# Shaping a nanobody against a carboxymuconolactone decarboxylase-like protein

The target is a carboxymuconolactone decarboxylase-like domain-containing protein from Pseudomonadota. Its site combines largely hydrophobic helical surfaces with neighbouring loops.

Target sequence: MSRISPLSAPYPQDIQTAFDRIMGPGVPPLVLFSTLAKSERAWRKFMGGSLLDGSVLTLRQRELVINRVCARTGCEYEWGVHVLAFSKAAGLSREDIAETLRYPLNGTHWSADEAALLSTIDSLHDRATLSTAEFELAREHLNEEQILEVLMLAGFYRTVSYIANGLDLPLEKHAARFSAFNPG

Starting nanobody: QVQLVESGGGSVQAGGSLRLSCVASGDIDDFAILGWFRQAPGKEREGVAALNTIYDSTYYADSVKGRFTVSLDNAKNTVYLQMNSLKPEDTALYYCAARLEGFFFSLDPKDWDYWGQGTQVTVSA

In silico complex, binder last:
């Protein structure tokens, strides 16, 4: 049971229009969206802060970052939504998805550039910073603009994790589950 | 490699009906959204109808609501567009399209992953 009751239909027209643009007509909003819509300010800042439009990262890189943040925070809600919504287009195999859950990282699974990307997320999760050596390793594979994007994504999806976990949001019916993906 | 192949286009008088078919290679259930676009001469390609296979919901452009129906036959790997009460303004090249990920909605053609070559529909007055 969500700790804050989501906004219920019928929605104010501006909210309904936004939900229809995101989900399509006849599709219910995510609980995350209807919960944030309880506050105009929260909703506006969430929508304005999205990094899901055009990116200096590939879709695969973006989704690896997001999935790893959510895996490390235990945010099954958002991990599951992103696996459902983006994994096929991002080129993530079933094994890739399962390996986002493994800690520590499986060094024989990920290429050097993807291991650097994912280890950056682990460092941010564990210590909220990068050592000089960790930053230099990331820079071997990512330019400065891409590193900024990675840091911003990590922070944004930590915020999403706080909302989903902190409010005990019910999992979306069709979203992927941690239990369906067991790293070998 | 995904391929979409449309059929069923042709000429019909106003008030008539046509059914377009789009056969997909591979399992059609692998696509989150299946849909139909059209492009009249001198106009932008526009979304006509779409089926969200995750939520079993449909979209129709206002100009075709009540006249067109999109449907899916999983056994035949085929999406259909039933077009009734056709009007001359429905004359266009009709394209089948698909999105691998379509959880979030879009009618921008750039957001659609796979396209057929199109089938012509001509409606005479």
């Amino acid at each position: 049971m969500s700790r804050i009751s989501p906004l219920s239909a019928p929605y104010p027209q501006d909210i309904q229009t936004a939900f229809d643009r995101i989900m399509g007509p006849g599709v219910p909003p995510l609980v995350l969206f209807s919960t944030l819509a309880k506050s105009e300010r929260a909703w506006r800042k969430f929508m304005g802060g999205s990094l899901l439009d055009g990116s200096v990262l590939t879709l695969r890189q973006r989704e690896l970052v997001i999935n790893r943040v959510c895996a490390r925070t235990g945010c099954e809600y958002e991990w599951g939504v992103h696996v459902l919504a983006f994994s096929k287009a991002a080129g993530l195999s079933r094994e890739d998805i399962a390996e986002t859950l493994r800690y520590p990282l499986n060094g024989t699974h990920w290429s050097a550039d993807e291991a650097a990307l994912l280890s950056t997320i682990d460092s941010l999760h564990d210590r909220a910073t990068l050592s000089t050596a960790e930053f230099e390793l990331a820079r071997e594979h990512l330019n400065e603009e891409q590193i900024l994007e990675v840091l911003m994504l990590a922070g944004f999806y930590r915020t999403v994790s706080y909302i989903a976990n902190g409010l005990d949001l019910p999992l979306e019916k069709h979203a992927a589950r941690f239990s369906a993906f067991n790293p070998g | 490699q995904v391929q979409l192949v449309e059929s069923g286009g042709g000429s019909v008088q106003a008030g008539g009906s046509l059914r377009l078919s789009c056969v997909a290679s591979g399992d059609i259930d692998d696509f989150a959204i299946l849909g139909w676009f059209r492009q009249a001469p001198g106009k932008e390609r526009e979304g006509v109808a779409a089926l969200n296979t995750i939520y079993d919901s449909t979209y129709y452009a206002d100009s075709v609501k009540g006249r067109f129906t999109v449907s899916l036959d999983n056994a035949k790997n085929t999406v259909y567009l039933q077009m009734n009460s056709l009007k001359p303004e429905d004359t266009a090249l009709y394209y089948c399209a698909a999105r691998l990920e379509g959880f979030f909605f879009s009618l921008d053609p750039k957001d659609w992953d796979y396209w057929g070559q199109g089938t012509q529909v001509t409606v005479s007055a």

Numbering runs sequentially along each chain, without an antibody scheme. Every structure and outcome here is a computed prediction, untested by experiment.

The nanobody's CDR2 loop initially lies along target residues Pro25 to Pro28 and reaches His174. Its CDR3 loop covers the helices around target Ile22 and Ala85. Each mutant is built from and compared with the running best, initially the starting nanobody.

## CDR2 along the proline-rich loop

The change p.Tyr59Ile is flagged as probably looser than the running best in the predictions. Binder Tyr59 packs against target Pro25, and with isoleucine the model cannot place the nanobody reliably. Aromatic rings stack well on proline, which a branched side chain may fail to imitate.

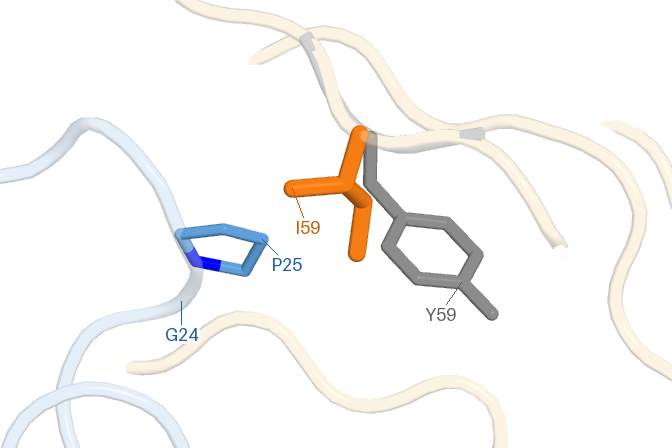
The p.Tyr59Ile mutant is overlaid on the earlier pose near target Gly24 and Pro25, with the old side chain gray, the new one orange and target residues blue. Each close-up shows one of several predicted models, with close polar atoms joined by dashes; the text follows the consensus of the predictions, so the two can differ.

When you put p.Tyr55Glu into the binder, predicted affinity falls. Tyr55 rests on target Val27 and Pro28, whereas the mutant finds no dependable position. A charged carboxylate is probably a poor cover for these nonpolar side chains.

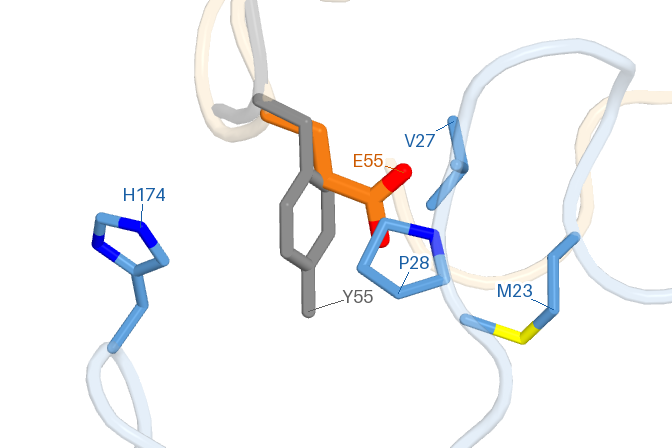
The p.Tyr55Glu mutant is overlaid on the earlier pose near target Val27 and Pro28.

For p.Tyr59Arg, the computed verdict is a loss. The binding arrangement again becomes uncertain. Neither arginine nor isoleucine substitutes for tyrosine, suggesting that target Pro25 prefers a ring in this pose.

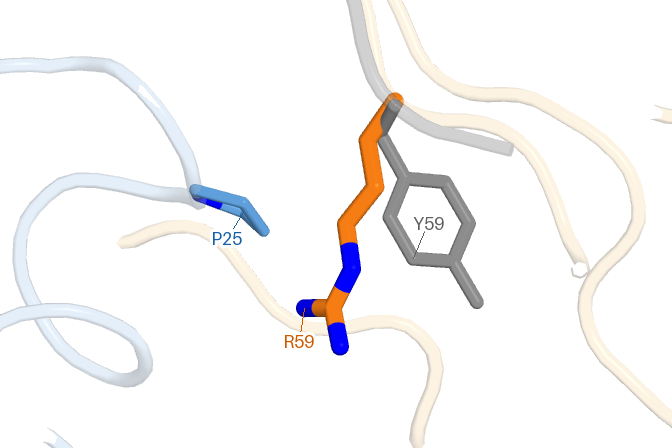
The p.Tyr59Arg change is shown beside target Pro25.

## Contacts across the three CDRs

The mutant p.Phe105Leu is expected to bind more loosely than the running best. In CDR3, Phe105 packs against target Met23 and Gly24, and its backbone hydrogen-bonds to that of Ile22. Leucine leaves the placement unresolved, perhaps because the flat ring helps seat that backbone.

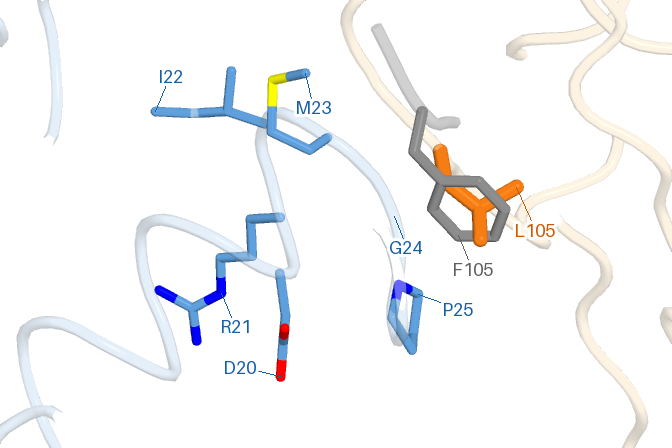
The p.Phe105Leu change is shown with target Asp20 through Pro25.

With p.Asp30His, modelled affinity drops. Binder Asp30, in CDR1, has no lasting target contact, and the mutant gives no trustworthy complex, so contacts do not explain the result. Losing a negative charge in the vicinity of target Lys88 might matter.

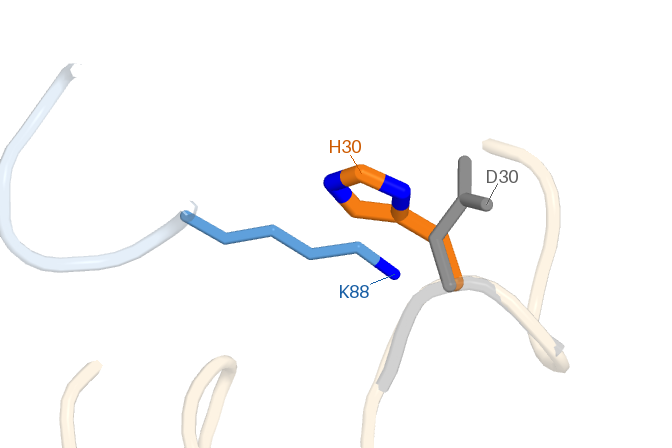
The p.Asp30His mutant is overlaid on the earlier pose with target Lys88.

The prediction for p.Phe104Gly is a loss. Binder Phe104 nestles among target Ile22, Met23, Leu30, Phe33, Ala85 and Phe86. Glycine yields no settled arrangement, plausibly because it leaves this hydrophobic hollow empty and makes the loop more flexible.

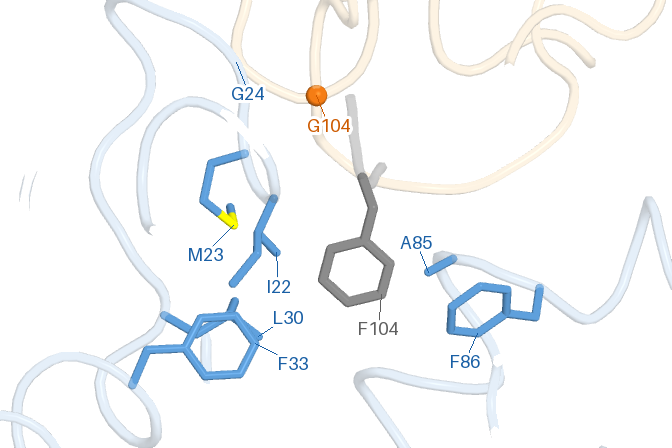
The p.Phe104Gly change is shown among target Ile22, Met23, Leu30, Phe33, Ala85 and Phe86.

The change p.Asn52Trp probably loosens binding, according to the model. In CDR2, Asn52 only grazes target Val27, and tryptophan makes the docking uncertain. A light contact need not mean spare room, and the bulky indole may crowd this spot.

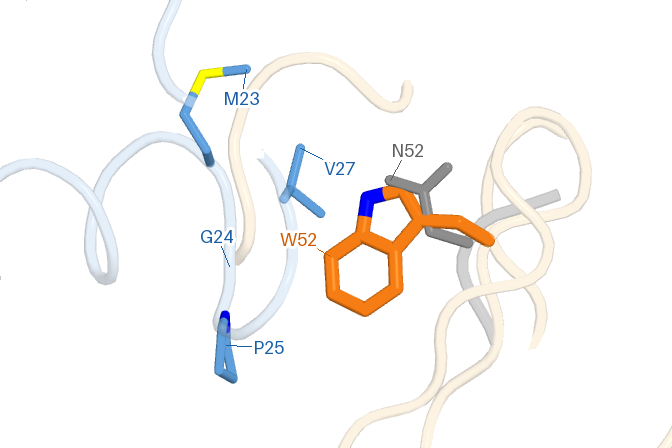
The p.Asn52Trp mutant is overlaid on the earlier pose near target Met23, Pro25 and Val27.

Put p.Phe105Ile into the binder and predicted affinity declines. The model no longer finds a convincing fit where phenylalanine met target Ile22, Met23 and Gly24. As with leucine, hydrophobicity alone seems insufficient.

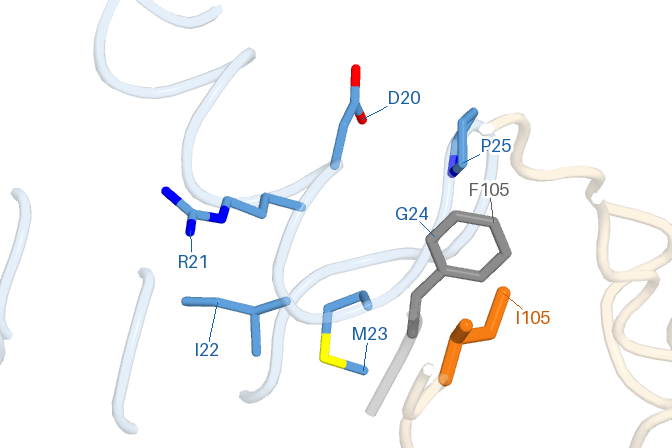
The p.Phe105Ile change is shown with target Asp20 through Pro25.

For p.Ser57Gly, the model's verdict is a loss. Binder Ser57 sits against target Gly26, while the mutant has no clear placement. Removing the side chain may both sacrifice this close contact and slacken CDR2.

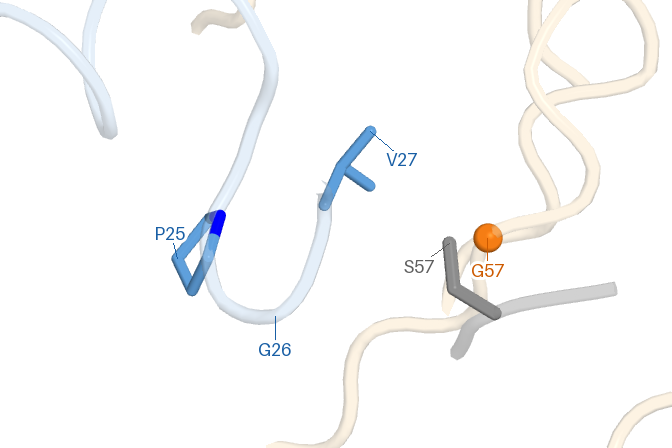
The p.Ser57Gly change is shown beside target Pro25, Gly26 and Val27.

The mutant p.Phe105Tyr is flagged as a weaker predicted binder. It keeps a ring at the position facing target Met23 and Gly24, yet its orientation on the target is unreliable. The added hydroxyl may be too bulky or too polar, so the preference appears specific to phenylalanine.

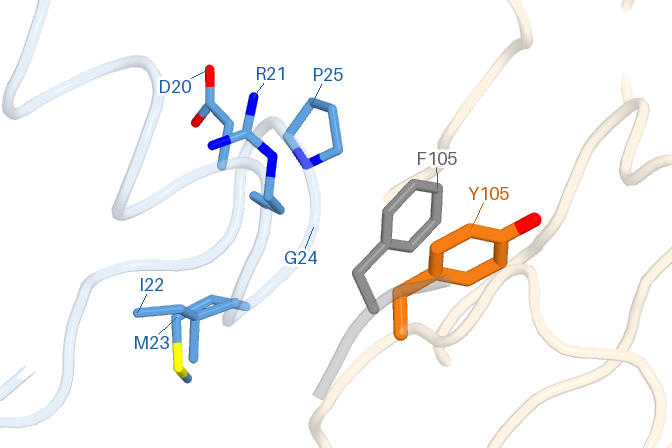
The p.Phe105Tyr change is shown with target Asp20 through Pro25.

## CDR2 beside His174 and Gly26

When you introduce p.Ile54Leu, predicted affinity holds roughly steady. Both side chains pack against target His174, and the mutant adds a hydrogen bond to it involving backbone. An extra bond in a model need not bring a net benefit, and the running best keeps Ile54.

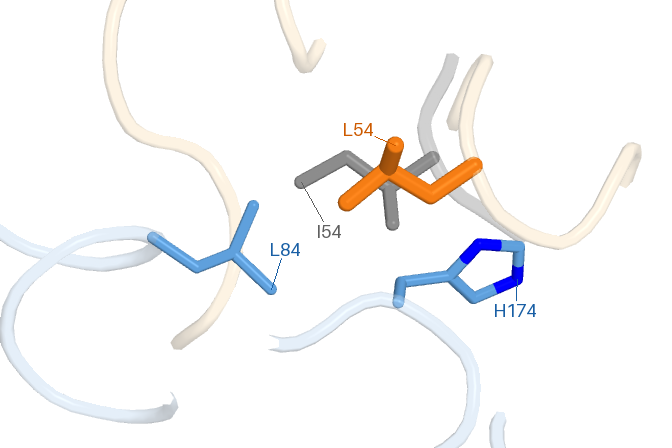
The p.Ile54Leu change is shown with target Leu84 and His174.

For p.Ser57Ala, the computed verdict is a gain. Alanine lies against target Gly26 just as serine does, so the contacts alone do not explain it. A methyl group may preserve the packing and backbone restraint that glycine lacks, without the cost of shielding a hydroxyl from water. This mutant becomes the running best.

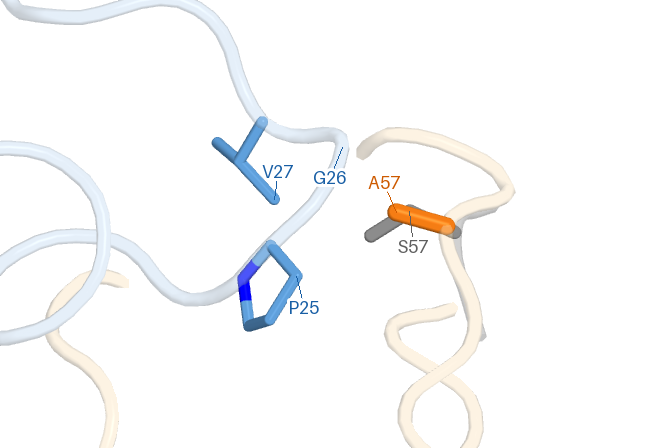
The p.Ser57Ala change is shown beside target Pro25, Gly26 and Val27.

## CDR3 against the helices

The change p.Phe105Asp is predicted to bind far more loosely than the running best. Phenylalanine's contacts with target Ile22, Met23 and Gly24 give way to an unresolved complex. Aspartate removes the ring and brings a charge, which is probably costly against this uncharged patch.

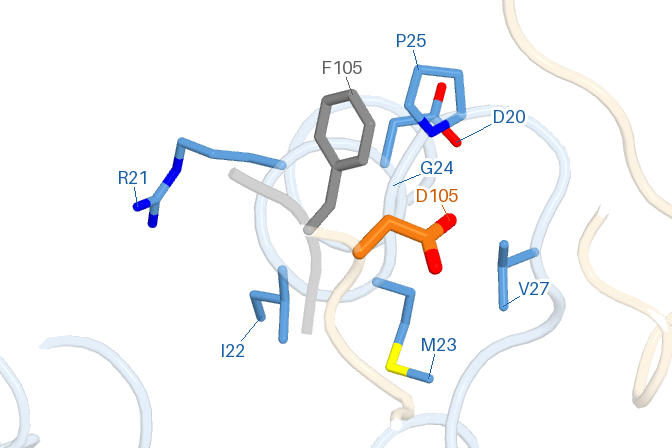
The p.Phe105Asp change is shown with target Asp20 through Pro25 and Val27.

With p.Phe104Val, modelled affinity falls sharply. In the running best, Phe104 fills its hydrophobic hollow and also touches target Val81, but with valine no reliable fit emerges. Together with the glycine mutant, this suggests that the hollow needs a large side chain.

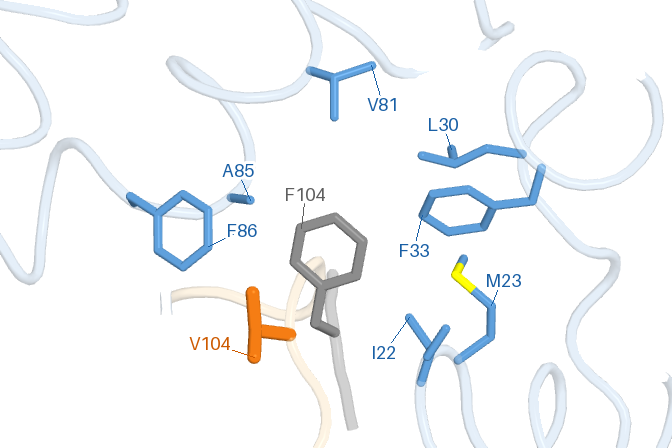
The p.Phe104Val mutant is overlaid on the earlier pose among target Ile22, Met23, Leu30, Phe33, Val81, Ala85 and Phe86.

The computed verdict on p.Phe103Tyr is neutral. Tyrosine keeps phenylalanine's contacts with target Leu30, Val81 and Leu84, gives up Met23 and Ala85, and both touches and hydrogen-bonds to Glu172. Binder Asp113 also meets target Lys88. The new contacts may simply offset the lost packing, and Phe103 stays.

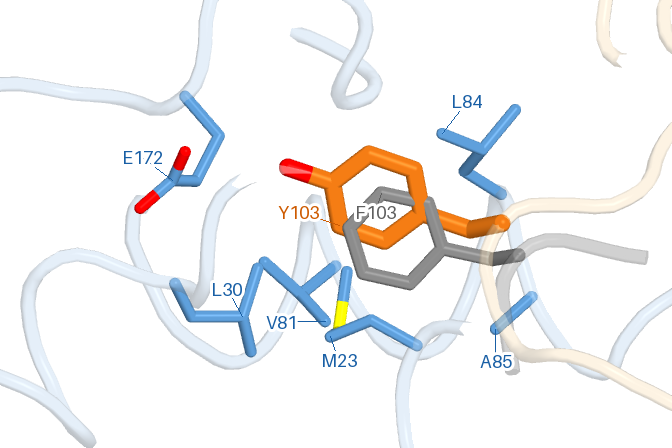
The p.Phe103Tyr change is shown with target Met23, Leu30, Val81, Leu84, Ala85 and Glu172.

The mutant p.Gly102Leu is expected to bind far more tightly than the running best. Gly102 has no consistent target contact, whereas leucine packs against target Leu84 and Ala85 and forms a backbone-to-backbone hydrogen bond with Ala85. It plausibly covers exposed hydrophobic surface while steadying CDR3.

The nanobody also shifts. Binder Asp30 gains a salt bridge with target Lys88, Ile54 reaches Leu84, and Tyr55 reaches Met23. Meanwhile, binder Ala57 leaves target Gly26, Tyr59 leaves Pro25, and Phe103 leaves Leu84. The benefit may therefore belong to the whole rearrangement. Leu102 joins Ala57 in the running best.

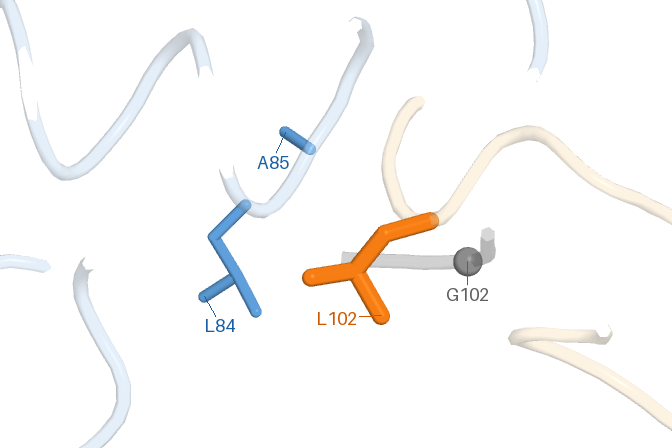
The p.Gly102Leu change is shown against target Leu84 and Ala85.

When you add p.Glu101Gln, predicted affinity rises. Binder Glu101, which initially hydrogen-bonded to the backbone of target Lys88, by now merely brushes Ala85, Phe86 and Ala89. Glutamine packs against Phe86, probably because a neutral amide is easier to settle beside a nonpolar ring than a carboxylate. This change is carried forward.

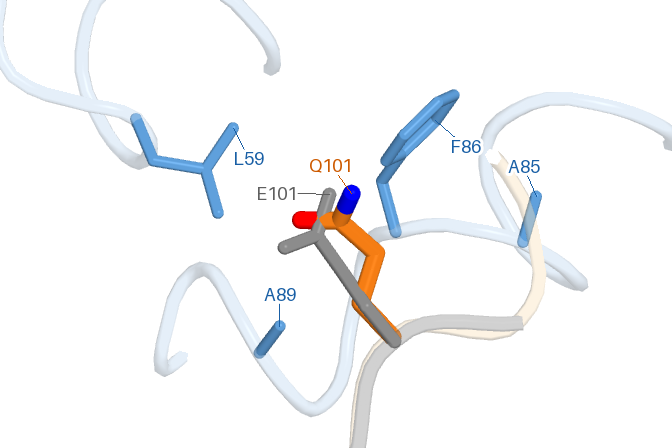
The p.Glu101Gln change is shown with target Leu59, Ala85, Phe86 and Ala89.

## The assembled interface

The overall best is p.Ser57Ala + p.Glu101Gln + p.Gly102Leu. It is predicted to bind far better than the starting nanobody, with a confidently modelled interface.

Final sequence: QVQLVESGGGSVQAGGSLRLSCVASGDIDDFAILGWFRQAPGKEREGVAALNTIYDATYYADSVKGRFTVSLDNAKNTVYLQMNSLKPEDTALYYCAARLQLFFFSLDPKDWDYWGQGTQVTVSA

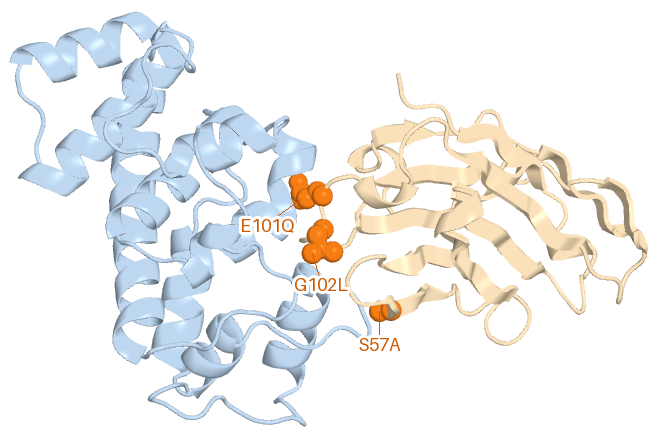
The final complex is shown with the target pale blue, the binder pale orange and the side chains that differ from the start as orange spheres.

The predictions favor a hydrophobic CDR3 spread across the target's helices. Binder Leu102 covers target Leu84 and Ala85, while Phe103 now lies among Ile22, Met23, Leu30, Val81, Ala85 and Phe86. Binder Phe104 meets target Ile22, Leu52 and Phe86, and Phe105 rests on Gly24 and Pro25. Backbone hydrogen bonds tie binder residues 102, 104 and 105 to target Ala85, Ile22 and Arg21, respectively.

Around that core, the models favor neutral Gln101 against target Phe86, Leu100 against Lys88 and Ala89, and acidic Asp30 paired with Lys88. In CDR2, aliphatic Ile54 covers target Leu84 and His174, and aromatic Tyr55 covers Met23, Val27 and His174. Alanine at 57 and tyrosine at 59 are preferred in the earlier pose, although their contacts disappear with the shift.

The predictions, mostly made before that shift, argue against shrinking Phe104, replacing Phe105 even with tyrosine, or putting tryptophan at 52 or glycine at 57. They also disfavor acidic side chains against the target's nonpolar patches.